Q: What surface of the target does this binder cover? The target is a glutaredoxin from Actinomycetes: MSPIFRRTDRRTEKKAPQDRLVTLIGKPGCHLCDDARAVIERVCGELGATWEEKDITQDEELYRKYWEQIPVVLVDGAQHDFWRVAEDRLRRALTD

The starting binder is a nanobody: QVQLVESGGGLVQAGGSLRLSCAASGITLSYYDVGWYRQAPGKERELVAGILSGIDSTYYADSVKGRFTISRDNAKNTVYLQMNSLKPEDTAVYYCAAVLHSYRPALYWGQGTQVTVSS

Co-folded model of the target and the binder:
Amino acid sequence: MSPIFRRTDRRTEKKAPQDRLVTLIGKPGCHLCDDARAVIERVCGELGATWEEKDITQDEELYRKYWEQIPVVLVDGAQHDFWRVAEDRLRRALTD
Amino acid sequence: QVQLVESGGGLVQAGGSLRLSCAASGITLSYYDVGWYRQAPGKERELVAGILSGIDSTYYADSVKGRFTISRDNAKNTVYLQMNSLKPEDTAVYYCAAVLHSYRPALYWGQGTQVTVSS
Repeated sequence: MSPIFRRTDRRTEKKAPQDRLVTLIGKPGCHLCDDARAVIERVCGELGATWEEKDITQDEELYRKYWEQIPVVLVDGAQHDFWRVAEDRLRRALTD
Repeated sequence: QVQLVESGGGLVQAGGSLRLSCAASGITLSYYDVGWYRQAPGKERELVAGILSGIDSTYYADSVKGRFTISRDNAKNTVYLQMNSLKPEDTAVYYCAAVLHSYRPALYWGQGTQVTVSS
């Protein structure tokens, strides 16, 4: 077996950006949510990552959990950032 | 200086009603999302009701649905919590919180008002 053909099964292997999901949690009429959406669209478009948006007015659990912090950005279901989304931080989260 | 001042708490018999007020100074409260929290001794703080700015969307915890109503009076820079059919388990200190979701985000808390419901 050649060392060049290692199969790595470490749990810390990075997902490819195409296999990542970014979730924006916001509400209607939210300026910061519009700003966050623009960053997410750009970064996800560049990296091929999938993204979705959820509205706290349509989900009482999201409202209870996030209303103080919106917009909230999740990466693969884990909270990444809130209020403001930095493009370079999001790009790193999706590529690391 | 920003202040949120809660009032309207007190002692009331079970089945009774109270109306809490959260009056703001130093900010225009209609631009803020506002929530009422409560905390009983030995318990964690819980969100019981909320009202978003710019829309009429409201939130109520299951334990208060149908009994509590949150509302705004922008002319008085005040948010209210009408509490009907009160139960001893509603006994707590009630706090309002105001959140601004702008490019200068802000979160303010009031000092709280005691509500005690006797059986």

A: It covers a patch of helices and loops around the target's Tyr63, Trp67 and Glu68, extending to Lys27, Leu32 and Trp83. Numbering is sequential along each chain, with no antibody scheme. Every structure and outcome here is computed rather than measured.

Q: Would swapping the starting binder, our first parent, for a variant with asparagine in place of Val99 improve our hit?

A: No, it is a large predicted setback. Val99 in CDR3 rests against the target's Trp67 and Glu68, and the variant has no reliable bound arrangement. A polar amide probably suits the tryptophan ring less well than valine's methyl groups do.

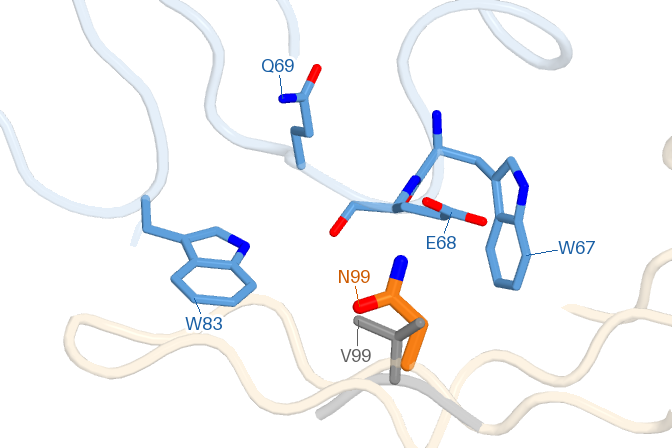
Asparagine (orange) in place of Val99 (gray), overlaid on the parent's pose, with target Trp67, Glu68, Gln69 and Trp83 in blue. The close-ups each come from a single predicted structure, whose polar contacts are dashed; only those that persist from model to model count as bonds in the text.

Q: Do alanine in place of Gly35, asparagine in place of Gly50 and glutamate in place of Pro105 make the association less stable?

A: Yes, predicted stability falls. The glycines, in CDR1 and CDR2, graze the target's Trp67 and Tyr63 respectively, while Pro105 in CDR3 meets its Leu32 and Trp83. The variant's placement is uncertain, and no substitution can be singled out.

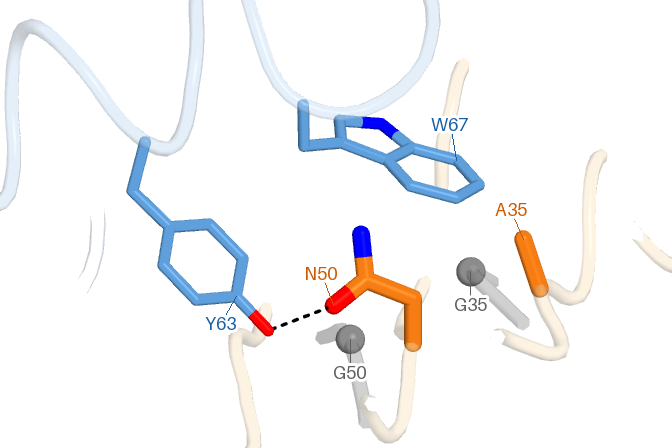
Asparagine in place of Gly50 and alanine in place of Gly35, near target Tyr63 and Trp67.

Q: Is isoleucine in place of Ser53 tolerated without loss of affinity?

A: No, predicted affinity drops. This CDR2 serine only brushes the target's Lys27, and the variant has no dependable pose, so contacts leave the loss unexplained.

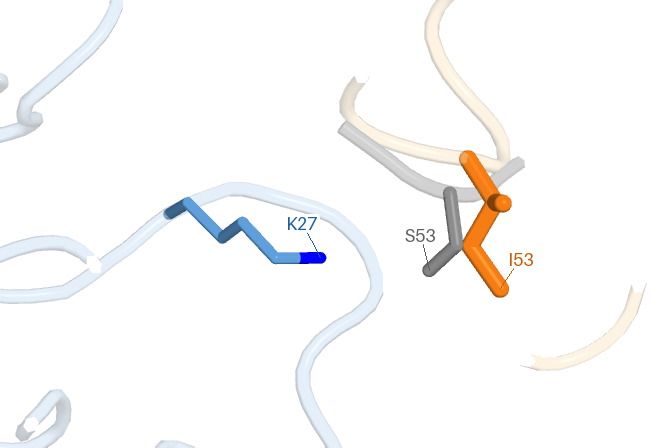
Isoleucine in place of Ser53, beside target Lys27.

Q: Would you expect isoleucine in place of Tyr103 to loosen the binder's hold?

A: Yes, the modelled hold loosens. Tyr103 in CDR3 has a backbone hydrogen bond with the target's Arg84. Isoleucine could in principle keep that, yet its pose is uncertain, so its branched shape may disturb the loop.

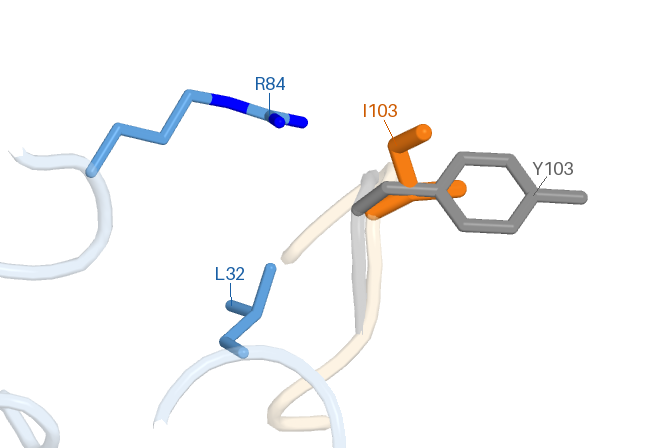
Isoleucine in place of Tyr103, with target Leu32 and Arg84.

Q: Would valine in place of Gly50, tyrosine in place of His101 and phenylalanine in place of Tyr103 improve on the parent?

A: No, the prediction is a major setback, without a credible pose. In the parent, His101 of CDR3 hydrogen-bonds to the backbone of target Trp67 and touches target Ile70. A larger ring might spoil that fit, but the three effects cannot be separated.

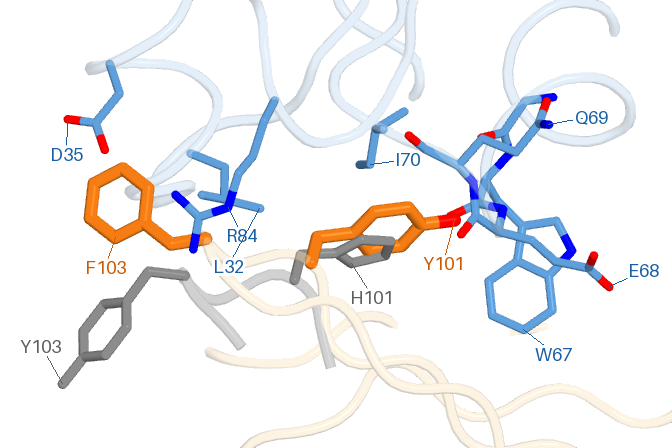
Tyrosine in place of His101 and phenylalanine in place of Tyr103, overlaid on the parent's pose near target Leu32, Trp67, Ile70 and Arg84.

Q: Does lysine in place of Leu107 destabilize the association?

A: No, it is predicted to become more stable, and this variant becomes the parent. The CDR3 leucine has no lasting contact, whereas lysine forms a salt bridge with the target's Glu68. The binder's Tyr103 also trades its backbone bond for packing against target Leu32 and Arg84 and a hydrogen bond to target Asp35. Either change may contribute.

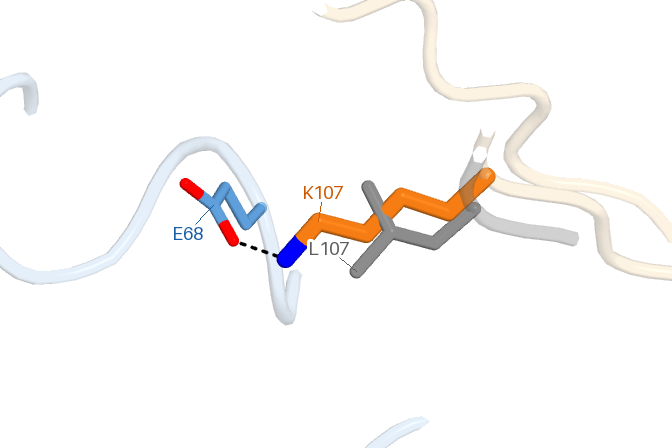
Lysine in place of Leu107, with target Glu68.

Q: Can the binder take tyrosine in place of Pro105 without losing affinity?

A: No, computed affinity declines. Tyrosine keeps proline's contact with target Trp83 and hydrogen-bonds to the backbone of target Glu68, while the binder's His101 gains a backbone bond with target Leu32. However, the binder's Tyr103 loses its newly acquired contacts, which may outweigh those gains.

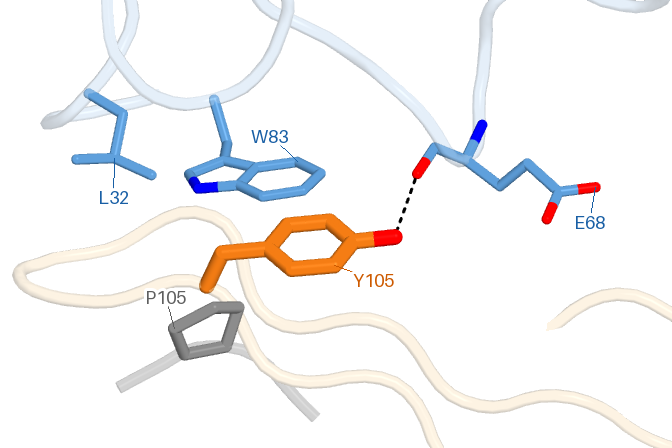
Tyrosine in place of Pro105, among target Leu32, Glu68 and Trp83.

Q: Would arginine in place of Ser30, valine in place of Gly50 and leucine in place of Ala97 loosen the hold?

A: No, the predicted hold tightens, and all three carry forward. Val50 lies against the target's Tyr63 and Trp67, and Leu97 in CDR3 against its Trp67 and Glu68, where the smaller residues hardly reach. The binder's Ser57 also gains hydrogen bonds to target Tyr63. Position 30 in CDR1 makes no steady contact either way. Filling space around the aromatic rings plausibly helps, though no substitution is tested alone.

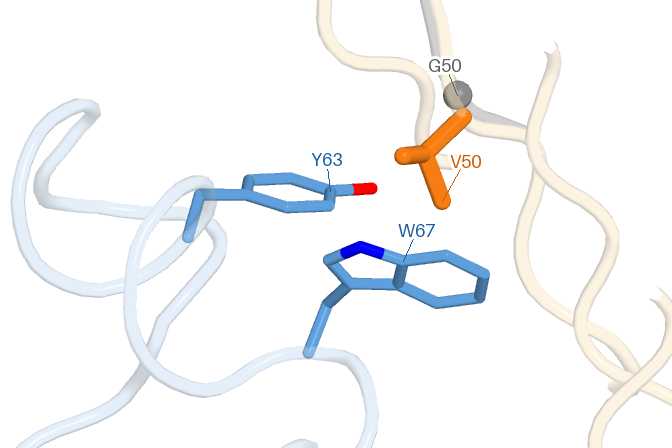
Valine in place of Gly50, with target Tyr63 and Trp67.

Q: Would a variant with asparagine in place of Asp33, phenylalanine in place of Leu52 and glycine in place of Ser102 be an improvement?

A: No, it is a severe predicted setback, with no trustworthy pose. Asp33 in CDR1 forms a salt bridge with the target's Lys27, which neutral asparagine cannot do. But Leu52 in CDR2 also touches that lysine, and Ser102 in CDR3 skims target Leu32 and Trp83, so the cause stays open.

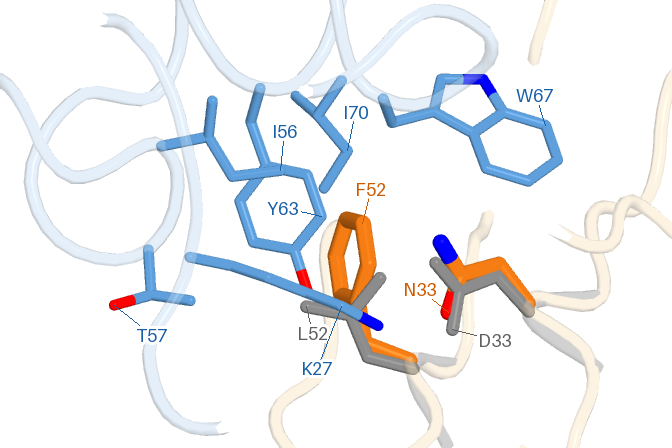
Phenylalanine in place of Leu52 and asparagine in place of Asp33, overlaid on the parent's pose near target Lys27, Tyr63 and Trp67.

Q: Is the complex less stable with phenylalanine in place of Val50, glutamine in place of Tyr59 and tyrosine in place of Val99?

A: Yes, far less stable in the prediction, and its geometry is unresolved. Both valines touch the target's Trp67, and Tyr59 in CDR2 lies along its Glu60, Tyr63 and Arg64. The new rings may crowd the tryptophan, while glutamine gives up a broad packing face.

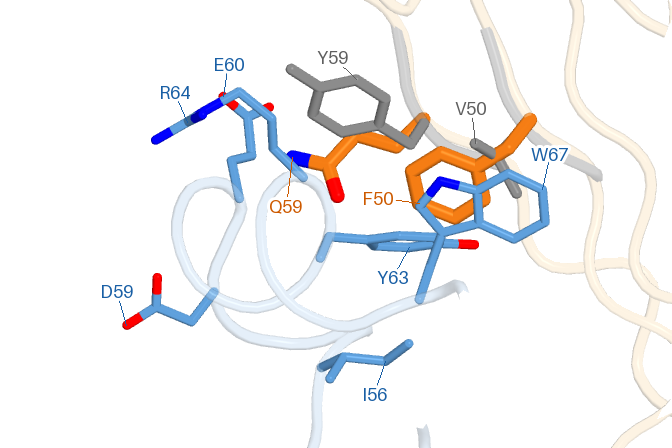
Glutamine in place of Tyr59 and phenylalanine in place of Val50, overlaid on the parent's pose near target Glu60, Tyr63, Arg64 and Trp67.

Q: Is phenylalanine in place of Leu52 tolerated on its own?

A: No, predicted affinity falls sharply. The ring keeps leucine's contacts with the target's Lys27 and Tyr63 and adds its Ile56 and Trp67. Yet the binder's Asp33 loses its salt bridge, and its Ile55 and Ser57 lose packing. The extra bulk seems to displace its neighbours.

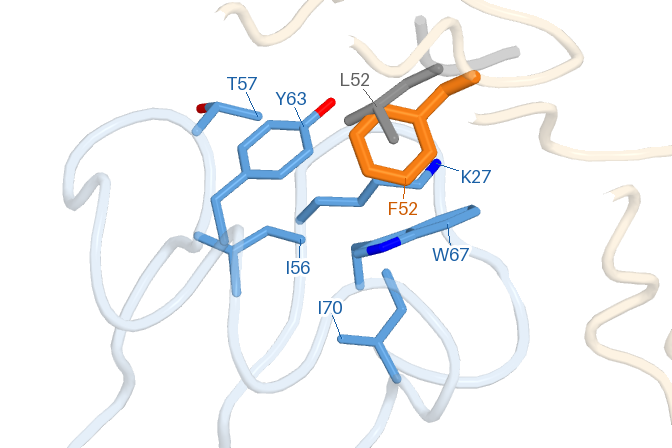
Phenylalanine in place of Leu52, with target Lys27, Ile56, Tyr63 and Trp67.

Q: Should valine in place of Ile55 loosen the hold?

A: No, the modelled hold is about the same, and the parent stays. Both side chains reach from CDR2 to the target's Pro28, suggesting that isoleucine's extra carbon is dispensable. The binder's Ser53 gains a backbone hydrogen bond with target Lys27, without evident benefit.

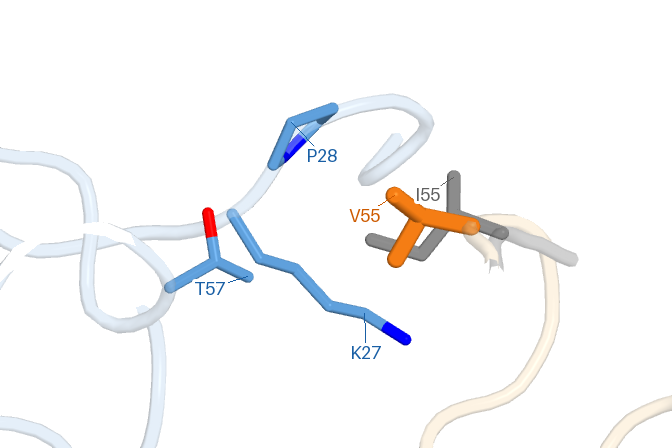
Valine in place of Ile55, near target Lys27, Pro28 and Thr57.

Q: Would switching to serine in place of Gly35 improve our hit?

A: No, a large setback is predicted. Serine presses against the target's Trp67, which glycine scarcely touches. The binder's framework Tyr37 loses its hydrogen bond to that tryptophan, and its Leu97 parts from target Glu68. There appears to be little room here for a side chain.

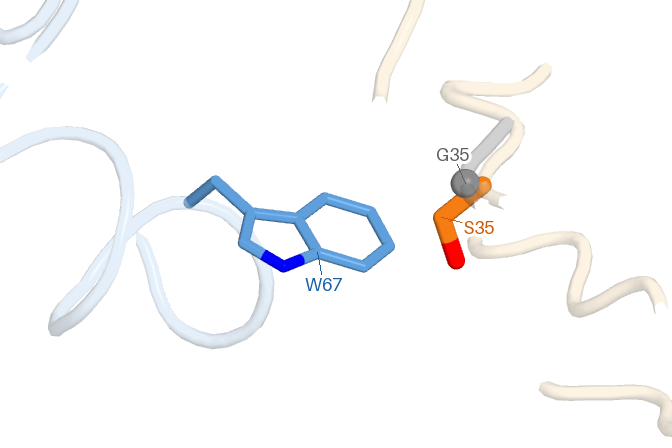
Serine in place of Gly35, beside target Trp67.

Q: Does putting leucine back in place of Lys107 make the association less stable?

A: No, computed stability is about the same, and the parent keeps lysine. Leucine gives up the salt bridge to target Glu68 but now rests on target Trp83, which may compensate. The charge therefore looks optional in this parent.

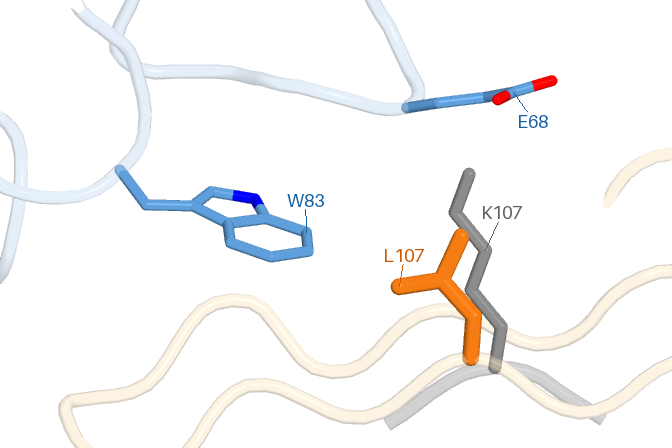
Leucine in place of Lys107, with target Glu68 and Trp83.

Q: Are methionine in place of Leu52, leucine in place of Ile55 and lysine in place of His101 tolerated together?

A: No, much of the predicted affinity is lost. Met52 exchanges target Tyr63 for Trp67, and Leu55 leaves target Pro28. Lys101 keeps the bond to the target's Trp67 backbone but loses its contacts with target Gln69 and Ile70. The binder's Asp33 salt bridge also disappears, so several losses may share the blame.

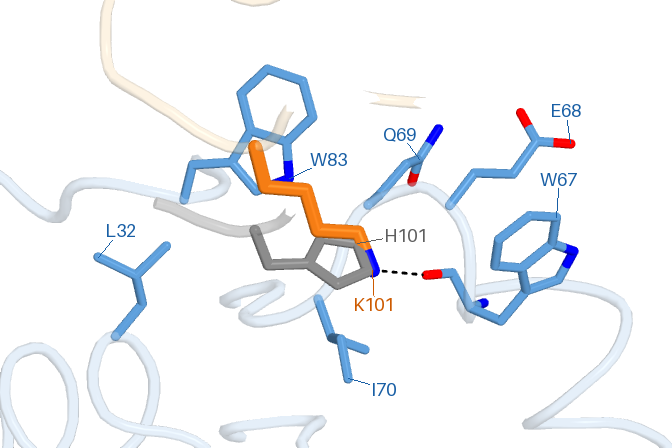
Lysine in place of His101, near target Trp67, Glu68, Gln69, Ile70 and Trp83.

Q: Would you expect a looser hold with tyrosine in place of Ser57?

A: Yes, the predicted hold is much looser. This small CDR2 residue nestles against the target's Thr57 and hydrogen-bonds to its Tyr63. A bulky ring probably cannot keep that geometry, though the variant has no reliable pose to confirm it.

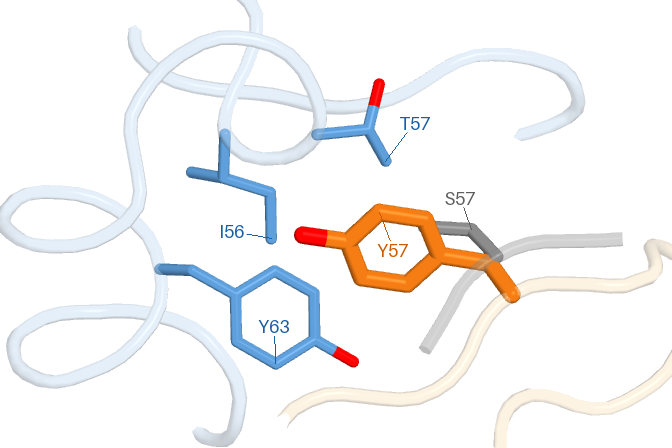
Tyrosine in place of Ser57, with target Ile56, Thr57 and Tyr63.

Q: Would proline in place of Val34, glycine in place of Ser57 and threonine in place of Tyr103 give a better hit?

A: No, it is a large computed setback, and the placement is unclear. Val34 only grazes target Trp67, but proline could distort CDR1. Glycine removes a hydroxyl that bonds to target Tyr63, and threonine may be too short to reach target Asp35. Any of these could matter.

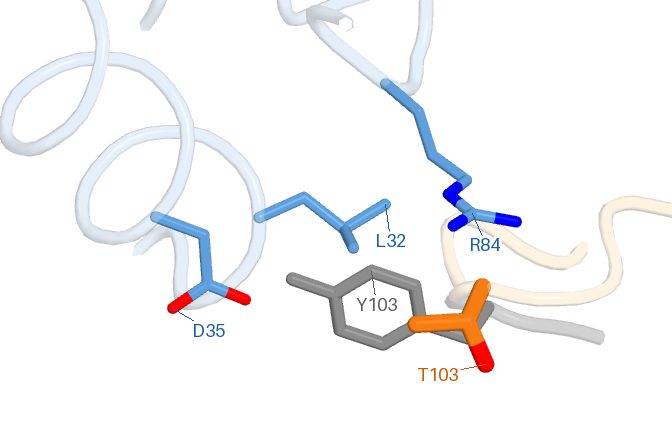
Threonine in place of Tyr103, overlaid on the parent's pose near target Leu32, Asp35 and Arg84.

Q: Which design comes out best overall?

A: The one with arginine in place of Ser30, valine in place of Gly50, leucine in place of Ala97 and lysine in place of Leu107: QVQLVESGGGLVQAGGSLRLSCAASGITLRYYDVGWYRQAPGKERELVAVILSGIDSTYYADSVKGRFTISRDNAKNTVYLQMNSLKPEDTAVYYCLAVLHSYRPAKYWGQGTQVTVSS

It is predicted to bind far better than the start, with moderate confidence in the modelled interface.

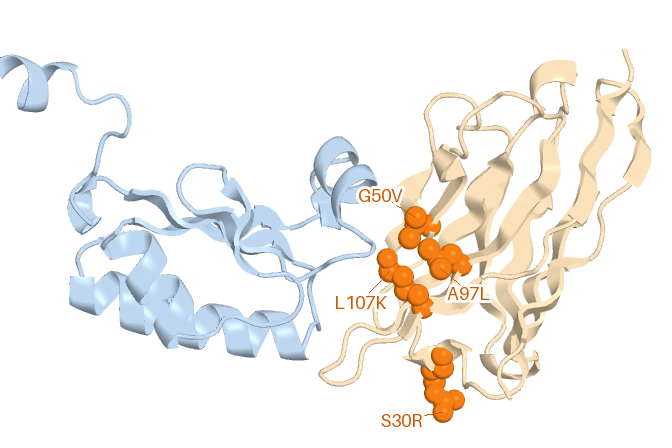
The final complex, with the target pale blue, the binder pale orange and the side chains that differ from the start as orange spheres.

Q: What does this target want from a binder?

A: The predictions favor medium-sized aliphatic side chains around the target's Tyr63 and Trp67, supplied by the binder's Val50, Leu52, Leu97 and Val99, with its Tyr59 alongside and Gly35 leaving room. They also favor keeping the binder's polar links: Asp33 to target Lys27, Tyr37 to target Trp67, Ser57 to target Tyr63, His101 to the target's loop backbone, and Tyr103 to target Asp35. Binder position 55 accepts isoleucine or valine, and position 107 accepts lysine or leucine in the final setting.

They disfavor aromatic rings at binder positions 52, 57 and 105, isoleucine at 53 or 103, serine at 35 and asparagine at 99. In these models, an added contact tends not to pay when neighbouring residues lose theirs.